User: What surface does this nanobody cover on small ribosomal subunit protein bS20 from Roseiflexus sp.?

Target: MANTKSAEKRIRANARRALRNKMYRSRVKTAIKKAERAIFAGTPNAELVREAMSLLDRAAVKGIIHKNNAARRKSRLAKKFAKATAASPS

Starting nanobody: EVQLVESGGGLVQPGRSLTLSCAASGSTSSLKNAGWYRQAPGKQRELVAAIFDDFIVSADSVKGRFTISRDNAKNSIYLQMNSLRPEDTALYYCARAGSSSGYGAYWGQGTQVTVSS

Structure prediction before any mutation:
Amino acid sequence: MANTKSAEKRIRANARRALRNKMYRSRVKTAIKKAERAIFAGTPNAELVREAMSLLDRAAVKGIIHKNNAARRKSRLAKKFAKATAASPS
Amino acid sequence: EVQLVESGGGLVQPGRSLTLSCAASGSTSSLKNAGWYRQAPGKQRELVAAIFDDFIVSADSVKGRFTISRDNAKNSIYLQMNSLRPEDTALYYCARAGSSSGYGAYWGQGTQVTVSS
Repeated sequence: MANTKSAEKRIRANARRALRNKMYRSRVKTAIKKAERAIFAGTPNAELVREAMSLLDRAAVKGIIHKNNAARRKSRLAKKFAKATAASPS
Repeated sequence: EVQLVESGGGLVQPGRSLTLSCAASGSTSSLKNAGWYRQAPGKQRELVAAIFDDFIVSADSVKGRFTISRDNAKNSIYLQMNSLRPEDTALYYCARAGSSSGYGAYWGQGTQVTVSS
């Protein structure tokens, strides 16, 4: 049987990592939803978009999502924001 | 007070190229979040290409043909339009997104691009 103390340390480390990853994923999801809701309501908000972008970048730096996934999601959000700007009454 | 001035439009034949320029002036004139939009007669204004911070997006209809760029020193953005088609005919606008909860606060007067044989 492998060293039980070493196995227990690994289990606790994995649990802490899983919680941290879930926290970042939840923050990213919430930020994207906020930015998209503002866009859908006809009041797109650049600061909400920027917050979502920052959280995607941070999640990628921490290895929570792949950098290509983060870039794809940022591109999608930025395009939605830019399209809403065109639709705004001026 | 921010002003956006577009230039470079004109009448060109299909397949030719044009470069549009947009210069911003004023004490808070950052084009970090800015882009090109167009409106054809009887149609809604639509996105052509935009820069959000360092991120570039473009409409599917212009991908591979149009390239947006920014020159921070000149406080300007550019739109290189290659392989122009009659359906690209429109009034082209430069627009800037605001840094607050408002957006599309600053639009230029537009520059006309006409693609016809």

Reply: It covers two helical stretches, around target Val49 to Met53 and Lys74 to Ala86, and an adjoining loop. The surface mixes nonpolar side chains with positive ones, including Arg50 and Lys79. Numbering runs sequentially along each chain, without an antibody scheme. All structures and outcomes here are computed, not measured. Each design mutates the parent, the best binder so far.

User: Would you expect Ser101Pro with Tyr103Leu to loosen the binder's hold?

Reply: No, the predicted hold is about the same, so the parent stays. In CDR3, Leu103 gives up the tyrosine's contacts with target Thr43, Pro44 and Thr85, while Pro101 settles against target Asn45. Binder Arg45 gains a hydrogen bond to the backbone of target Ser88, which may help offset the loss.

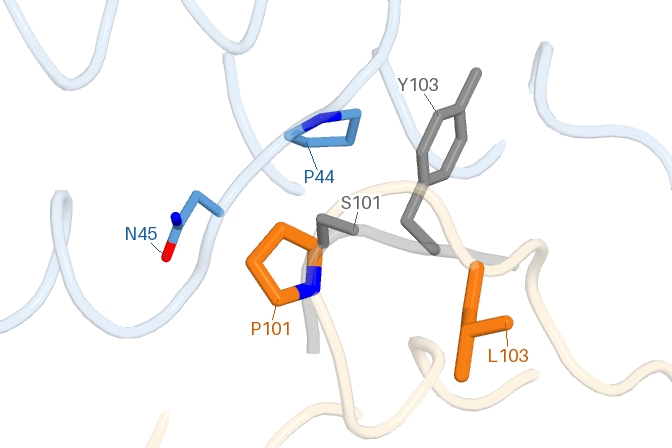
Tyr103Leu and Ser101Pro, parent overlaid on the new pose, with old side chains gray, new ones orange and target Pro44 and Asn45 blue. The close-ups each come from a single predicted structure, whose polar contacts are dashed; the text counts only contacts that most of the models share.

User: What do Val57Glu, Ser58Tyr and Ser99Asn do to affinity?

Reply: They lower predicted affinity sharply. In the parent's CDR2, Val57 rests against target Ala78 and Lys79, and Ser58 makes a backbone hydrogen bond to that lysine; Ser99 in CDR3 is peripheral. Glutamate may suit valine's nonpolar contact poorly, but no reliable pose emerges to show it.

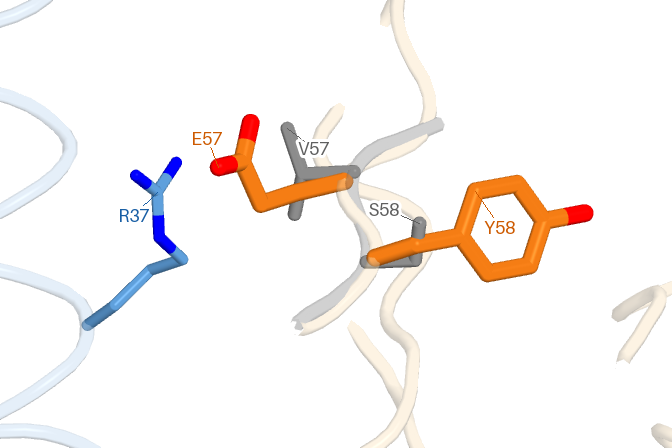
Val57Glu and Ser58Tyr, parent overlaid, with target Arg37.

User: If Val57Gln, Ser100Lys and Tyr103Lys were the only differences from the parent, would binding remain the same?

Reply: No, predicted binding falls greatly, and the binder's placement becomes uncertain. Two packing side chains are replaced, and the CDR3 lysines bring positive charge to an already basic target. Either could contribute.

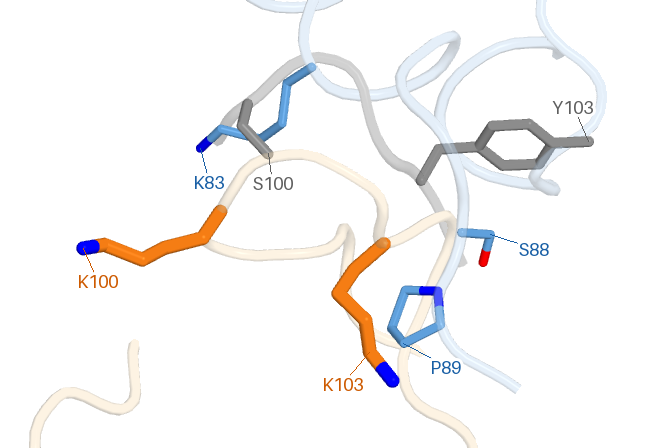
Tyr103Lys and Ser100Lys, parent overlaid, with target Lys83, Ser88 and Pro89.

User: Do Phe52Leu and Ser58Tyr leave the target bound more firmly?

Reply: No, far less firmly in the prediction. The parent's Phe52, in CDR2, bridges both helices through target Val49, Arg50, Met53 and Phe81. Leucine may be too small for that, though the new contacts are unresolved and Ser58Tyr could share the blame.

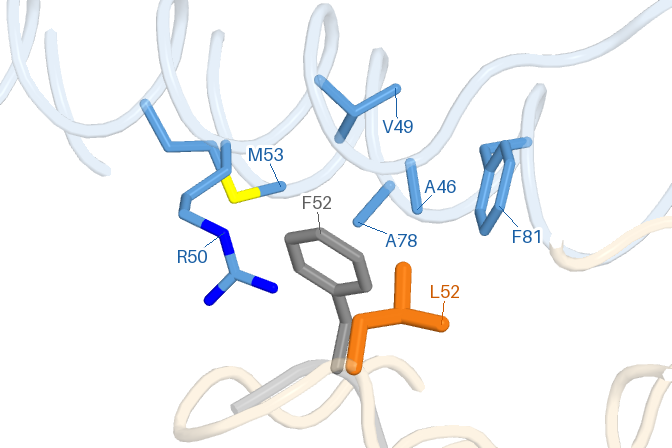
Phe52Leu among target Val49, Arg50, Met53 and Phe81.

User: True or false: Phe52Gln, Asp53Glu and Val57Gln make a weaker binder.

Reply: True, it is predicted to be much weaker, with no dependable pose. Two hydrophobic CDR2 residues turn polar, and lengthening Asp53 might disturb its salt bridge to target Arg50 despite preserving the charge.

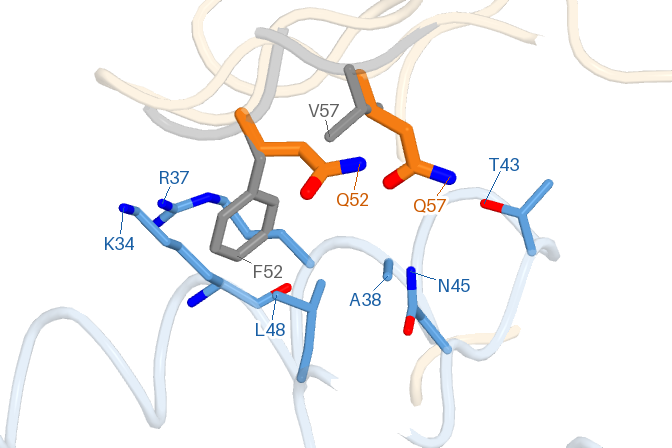
Phe52Gln and Val57Gln, parent overlaid, with target Lys34, Arg37 and Thr43.

User: Would you expect Phe52Tyr with Gly104His to loosen the hold?

Reply: Yes, the modelled hold loosens greatly, leaving the geometry uncertain. Tyrosine would bring a hydroxyl into a largely nonpolar patch. The parent's Gly104 only grazes target Thr85, but histidine could crowd or stiffen CDR3.

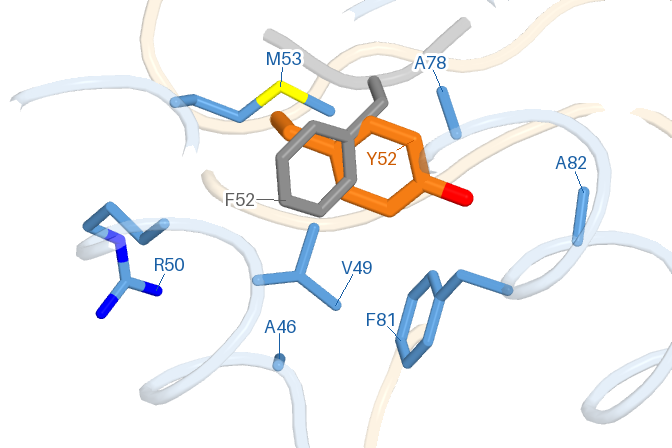
Phe52Tyr with target Val49, Met53 and Phe81.

User: What do Phe52Ile and Gly104Ile do to affinity?

Reply: They cut predicted affinity steeply, and no trustworthy pose remains. Branched isoleucine may not reproduce the flat ring's fit against target Met53 and Phe81, and at binder position 104 it may restrict the backbone.

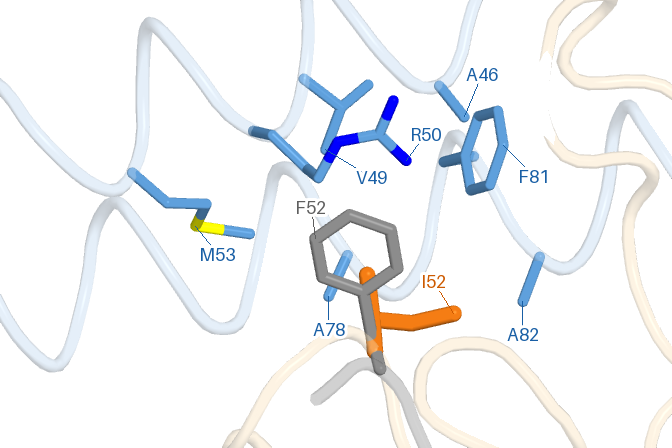
Phe52Ile with target Val49, Met53 and Phe81.

User: With only Val57Trp, Ser100Tyr and Tyr103Gln changed, would binding remain the same?

Reply: No, computed binding drops a long way. Tryptophan may overfill valine's place beside target Ala78 and Lys79, while CDR3 loses one ring and gains another where serine only brushed the target. The new arrangement is too uncertain to separate these effects.

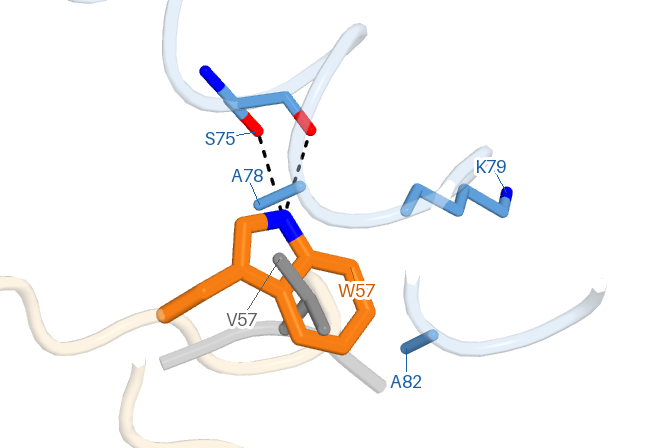
Val57Trp with target Ser75, Ala78, Lys79 and Ala82.

User: I'm curious whether Phe52Ile and Val57Tyr leave the target bound more firmly.

Reply: No, the prediction is much weaker binding, without a settled pose. One CDR2 side chain shrinks and another grows, plausibly spoiling the fit along the target helix bearing Ala78 and Phe81.

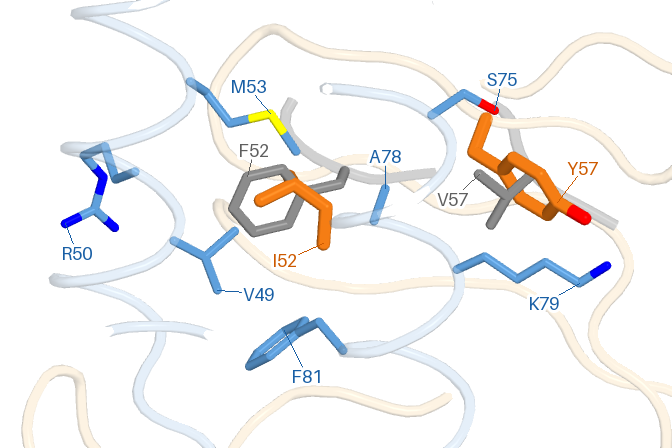
Phe52Ile and Val57Tyr with target Met53, Ala78, Lys79 and Phe81.

User: True or false: Ser101Tyr with Tyr103Ile weakens binding.

Reply: True, predicted binding weakens. Tyr103 loses its ring beside target Thr43 and Pro44, yet leucine was tolerated there alongside Pro101. Isoleucine's branching or the bulk of Tyr101 may therefore matter, but the new contacts are too uncertain to say.

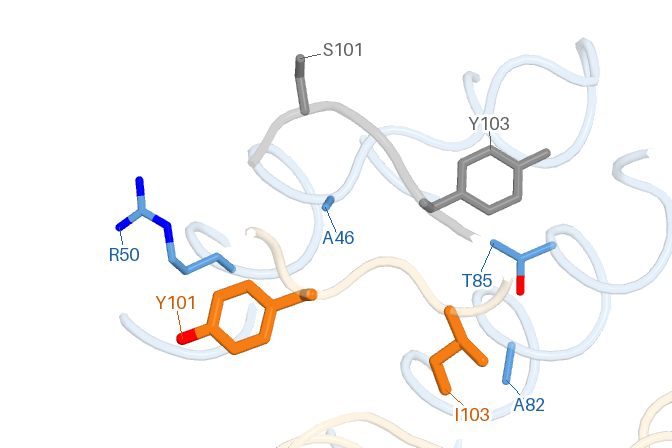
Tyr103Ile and Ser101Tyr, parent overlaid, with target Ala46, Arg50, Ala82 and Thr85.

User: Would you expect Val57Gln with Ser58Glu to loosen the hold?

Reply: Yes, the predicted hold is far looser, and the binder has no clear placement. An acid near target Lys79 looks attractive, but losing valine's nonpolar contact may outweigh any benefit.

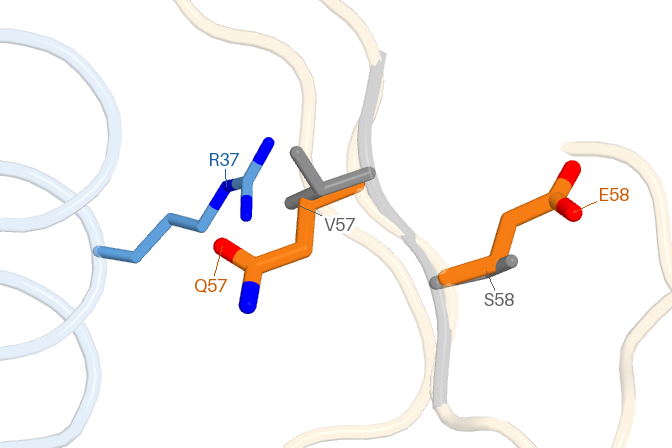
Val57Gln and Ser58Glu, parent overlaid, with target Arg37.

User: What do Val57Lys and Ser58Trp do to affinity?

Reply: They greatly lower computed affinity. Lys57 could repel target Lys79, and tryptophan could disrupt the backbone hydrogen bond to it, though there is no firm pose to confirm either.

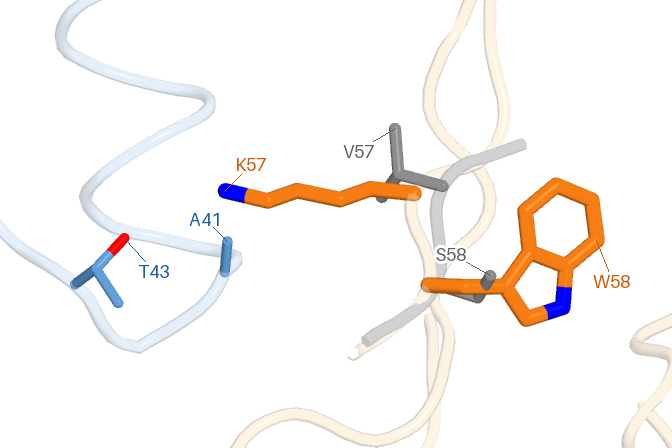
Val57Lys and Ser58Trp, parent overlaid, with target Ala41 and Thr43.

User: If Ser58Tyr, Tyr103Leu and Gly104Pro were the only differences, would binding hold steady?

Reply: No, it is predicted to fall sharply, with the interface unresolved. Since Leu103 was tolerated earlier, suspicion falls more on added bulk near target Lys79 or on proline constraining CDR3.

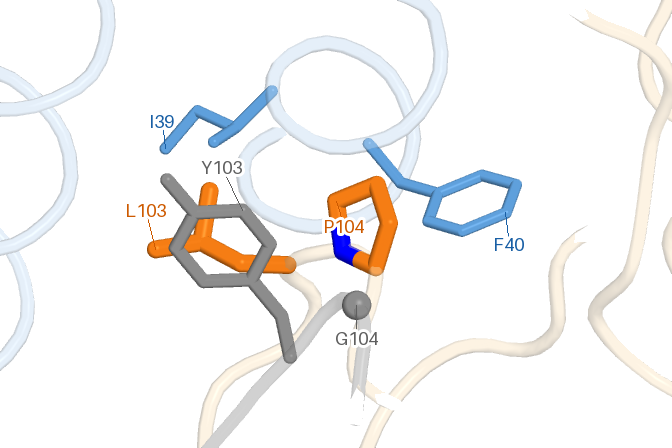
Tyr103Leu and Gly104Pro, parent overlaid, with target Ile39 and Phe40.

User: Do Phe52Tyr and Phe55Trp leave the target bound more firmly?

Reply: No, far less firmly as modelled, and without a convincing pose. The parent's Phe55, in CDR2, lies against target Lys74 and Ser75. Both mutations preserve aromatic character, suggesting that size or polarity also matters at one or both sites.

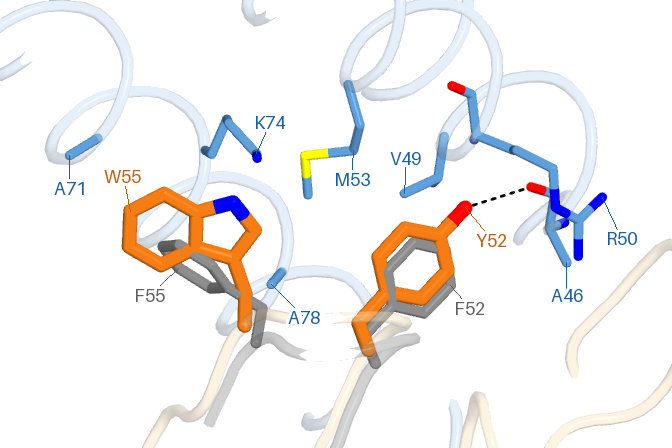
Phe52Tyr and Phe55Trp with target Arg50, Met53 and Lys74.

User: True or false: Ser58Asp with Gly104Ser makes a weaker binder.

Reply: False, it is predicted to be stronger, and becomes the parent. Asp58 keeps the backbone hydrogen bond to target Lys79, and its charge may suit the basic surface, although no salt bridge appears. Ser104 merely skims target Ser88. Elsewhere, binder Arg45 bonds to that serine's backbone, while Phe52 and Trp107 reach target Ala46 and Ser90, respectively. Neither mutation can take sole credit.

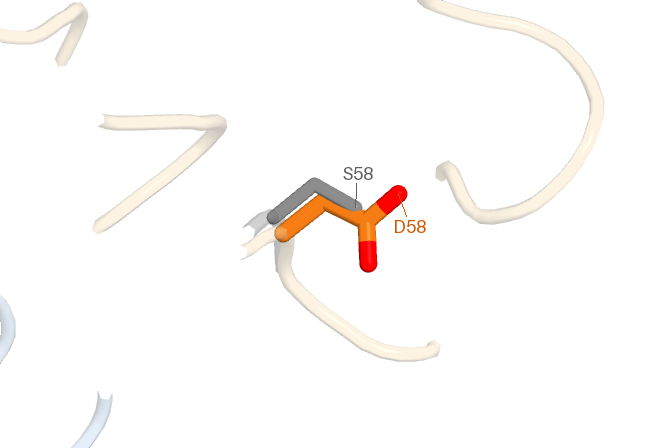
Ser58Asp, with no target residue close enough to draw.

User: Would you expect Lys32Asn, Asn33Phe and Phe55Thr to loosen the hold?

Reply: No, the predicted hold tightens greatly, and all three carry forward. In CDR1, Phe33 lies against target Ala46, Val49 and Arg50, a patch asparagine hardly reached. Binder Phe52 gives up those residues and gains target Ala82, so the two rings seem to divide the surface.

Lys32Asn removes a positive charge that had no steady partner, perhaps easing repulsion. The smaller Thr55 keeps the parent's contact with target Met53 but leaves Lys74, and binder Val57 gains target Ser75. Each mutation's share is unknown.

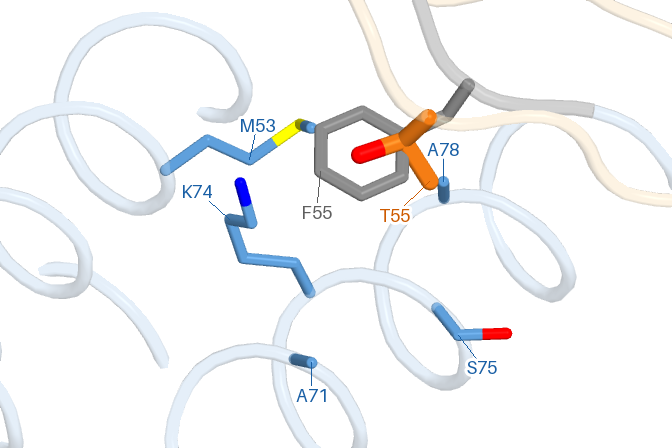
Phe55Thr with target Met53, Lys74 and Ser75.

User: What do Phe33Tyr and Gly102Thr do to affinity?

Reply: Nothing meaningful; predicted affinity holds steady and the parent stays. Tyr33 switches to target Phe81 and Ala82, while Thr102 in CDR3 only brushes target Pro44. Binder Asn32 gains a hydrogen bond to target Arg50, but binder Phe52 loses target Ala78 and Ala82. Gains and losses seem to cancel.

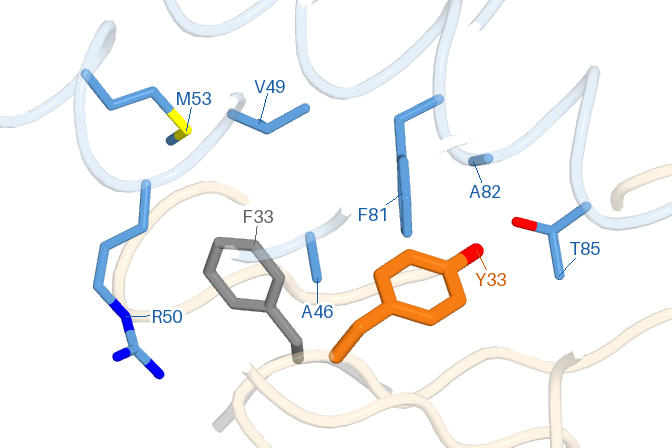
Phe33Tyr with target Ala46, Arg50, Phe81 and Ala82.

User: If Phe52Ile and Val57Tyr were the only differences from this parent, would binding remain the same?

Reply: No, predicted binding drops sharply, as it did on the starting binder. Ile52 retains target Met53, Ala78 and Phe81 but loses Ala82. Tyr57 keeps target Lys79 but loses Ser75 and Ala78. Hydrogen bonds from binder Asp58 and Arg45 also vanish, suggesting a poorer fit across the interface despite some new contacts.

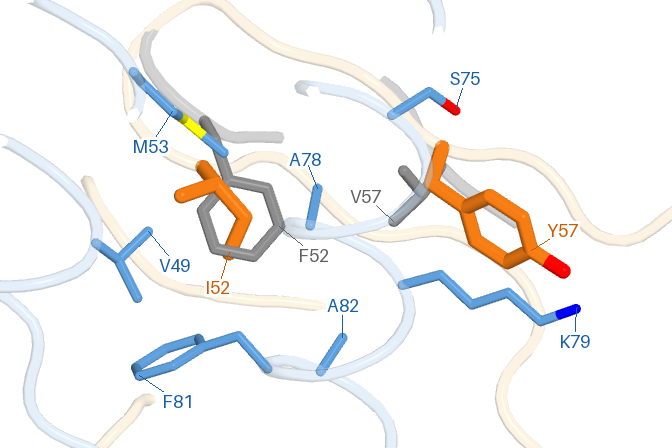
Phe52Ile and Val57Tyr with target Met53, Ser75, Lys79 and Ala82.

User: I'm curious whether Ala97Tyr and Ser104Gly leave the target bound more firmly.

Reply: Yes, more firmly in the prediction, and both are kept. At the base of CDR3, Tyr97 retains alanine's contact with target Phe81 and extends to Thr85, plausibly filling spare room. Binder Phe33 loses target Ala46, and binder Val57 loses target Ala78. The restored Gly104 makes only glancing contact; its return suggests serine was dispensable, at least alongside Tyr97.

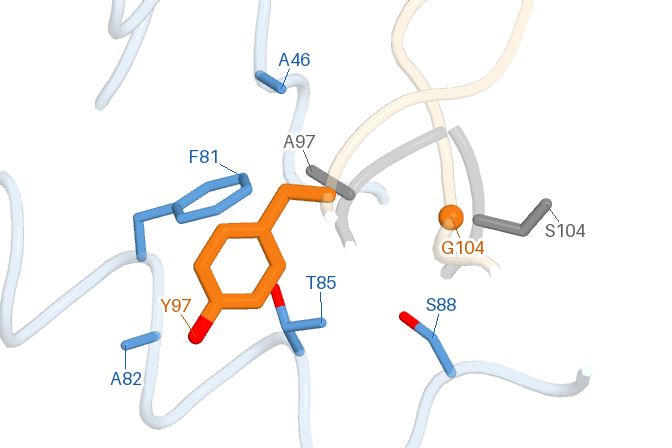
Ala97Tyr and Ser104Gly with target Phe81, Thr85 and Ser88.

User: Which design is best overall?

Reply: That one, predicted to bind far better than the start. It carries Lys32Asn, Asn33Phe, Phe55Thr, Ser58Asp and Ala97Tyr.

Final nanobody: EVQLVESGGGLVQPGRSLTLSCAASGSTSSLNFAGWYRQAPGKQRELVAAIFDDTIVDADSVKGRFTISRDNAKNSIYLQMNSLRPEDTALYYCARYGSSSGYGAYWGQGTQVTVSS

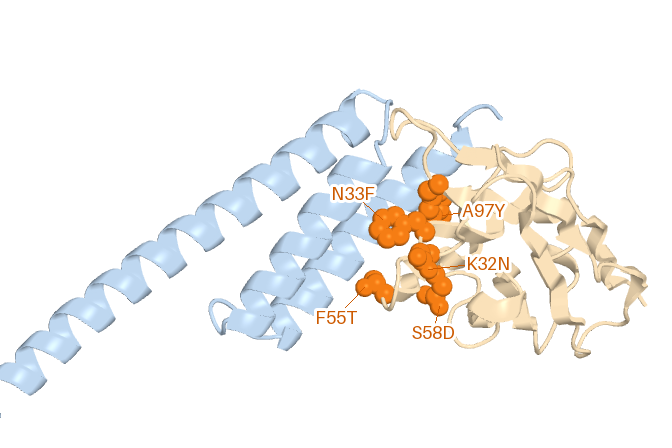
The whole final complex, target pale blue and binder pale orange, with side chains that differ from the start as orange spheres.

User: So what does this target want from a binder?

Reply: The predictions favor aromatic rings across its helices: binder Phe52 against target Val49, Met53, Ala78, Phe81 and Ala82, binder Phe33 against target Arg50, and binder Tyr97 against target Phe81 and Thr85. Beside them, they favor compact side chains, as in binder Thr55 and Val57.

Acids complement the lysines: binder Asp54 and Asp60 form salt bridges to target Lys74 and Lys79, respectively, and binder Asp58 holds the latter through its backbone. Framework Tyr37, Arg45 and Trp107 hydrogen-bond to the target's backbone near its C-terminus.

The predictions argue against replacing Phe52, making position 57 polar or bulky, or putting a large ring at 58. Every such design fares far worse, though each has other mutations too, so these are recurring patterns rather than isolated effects.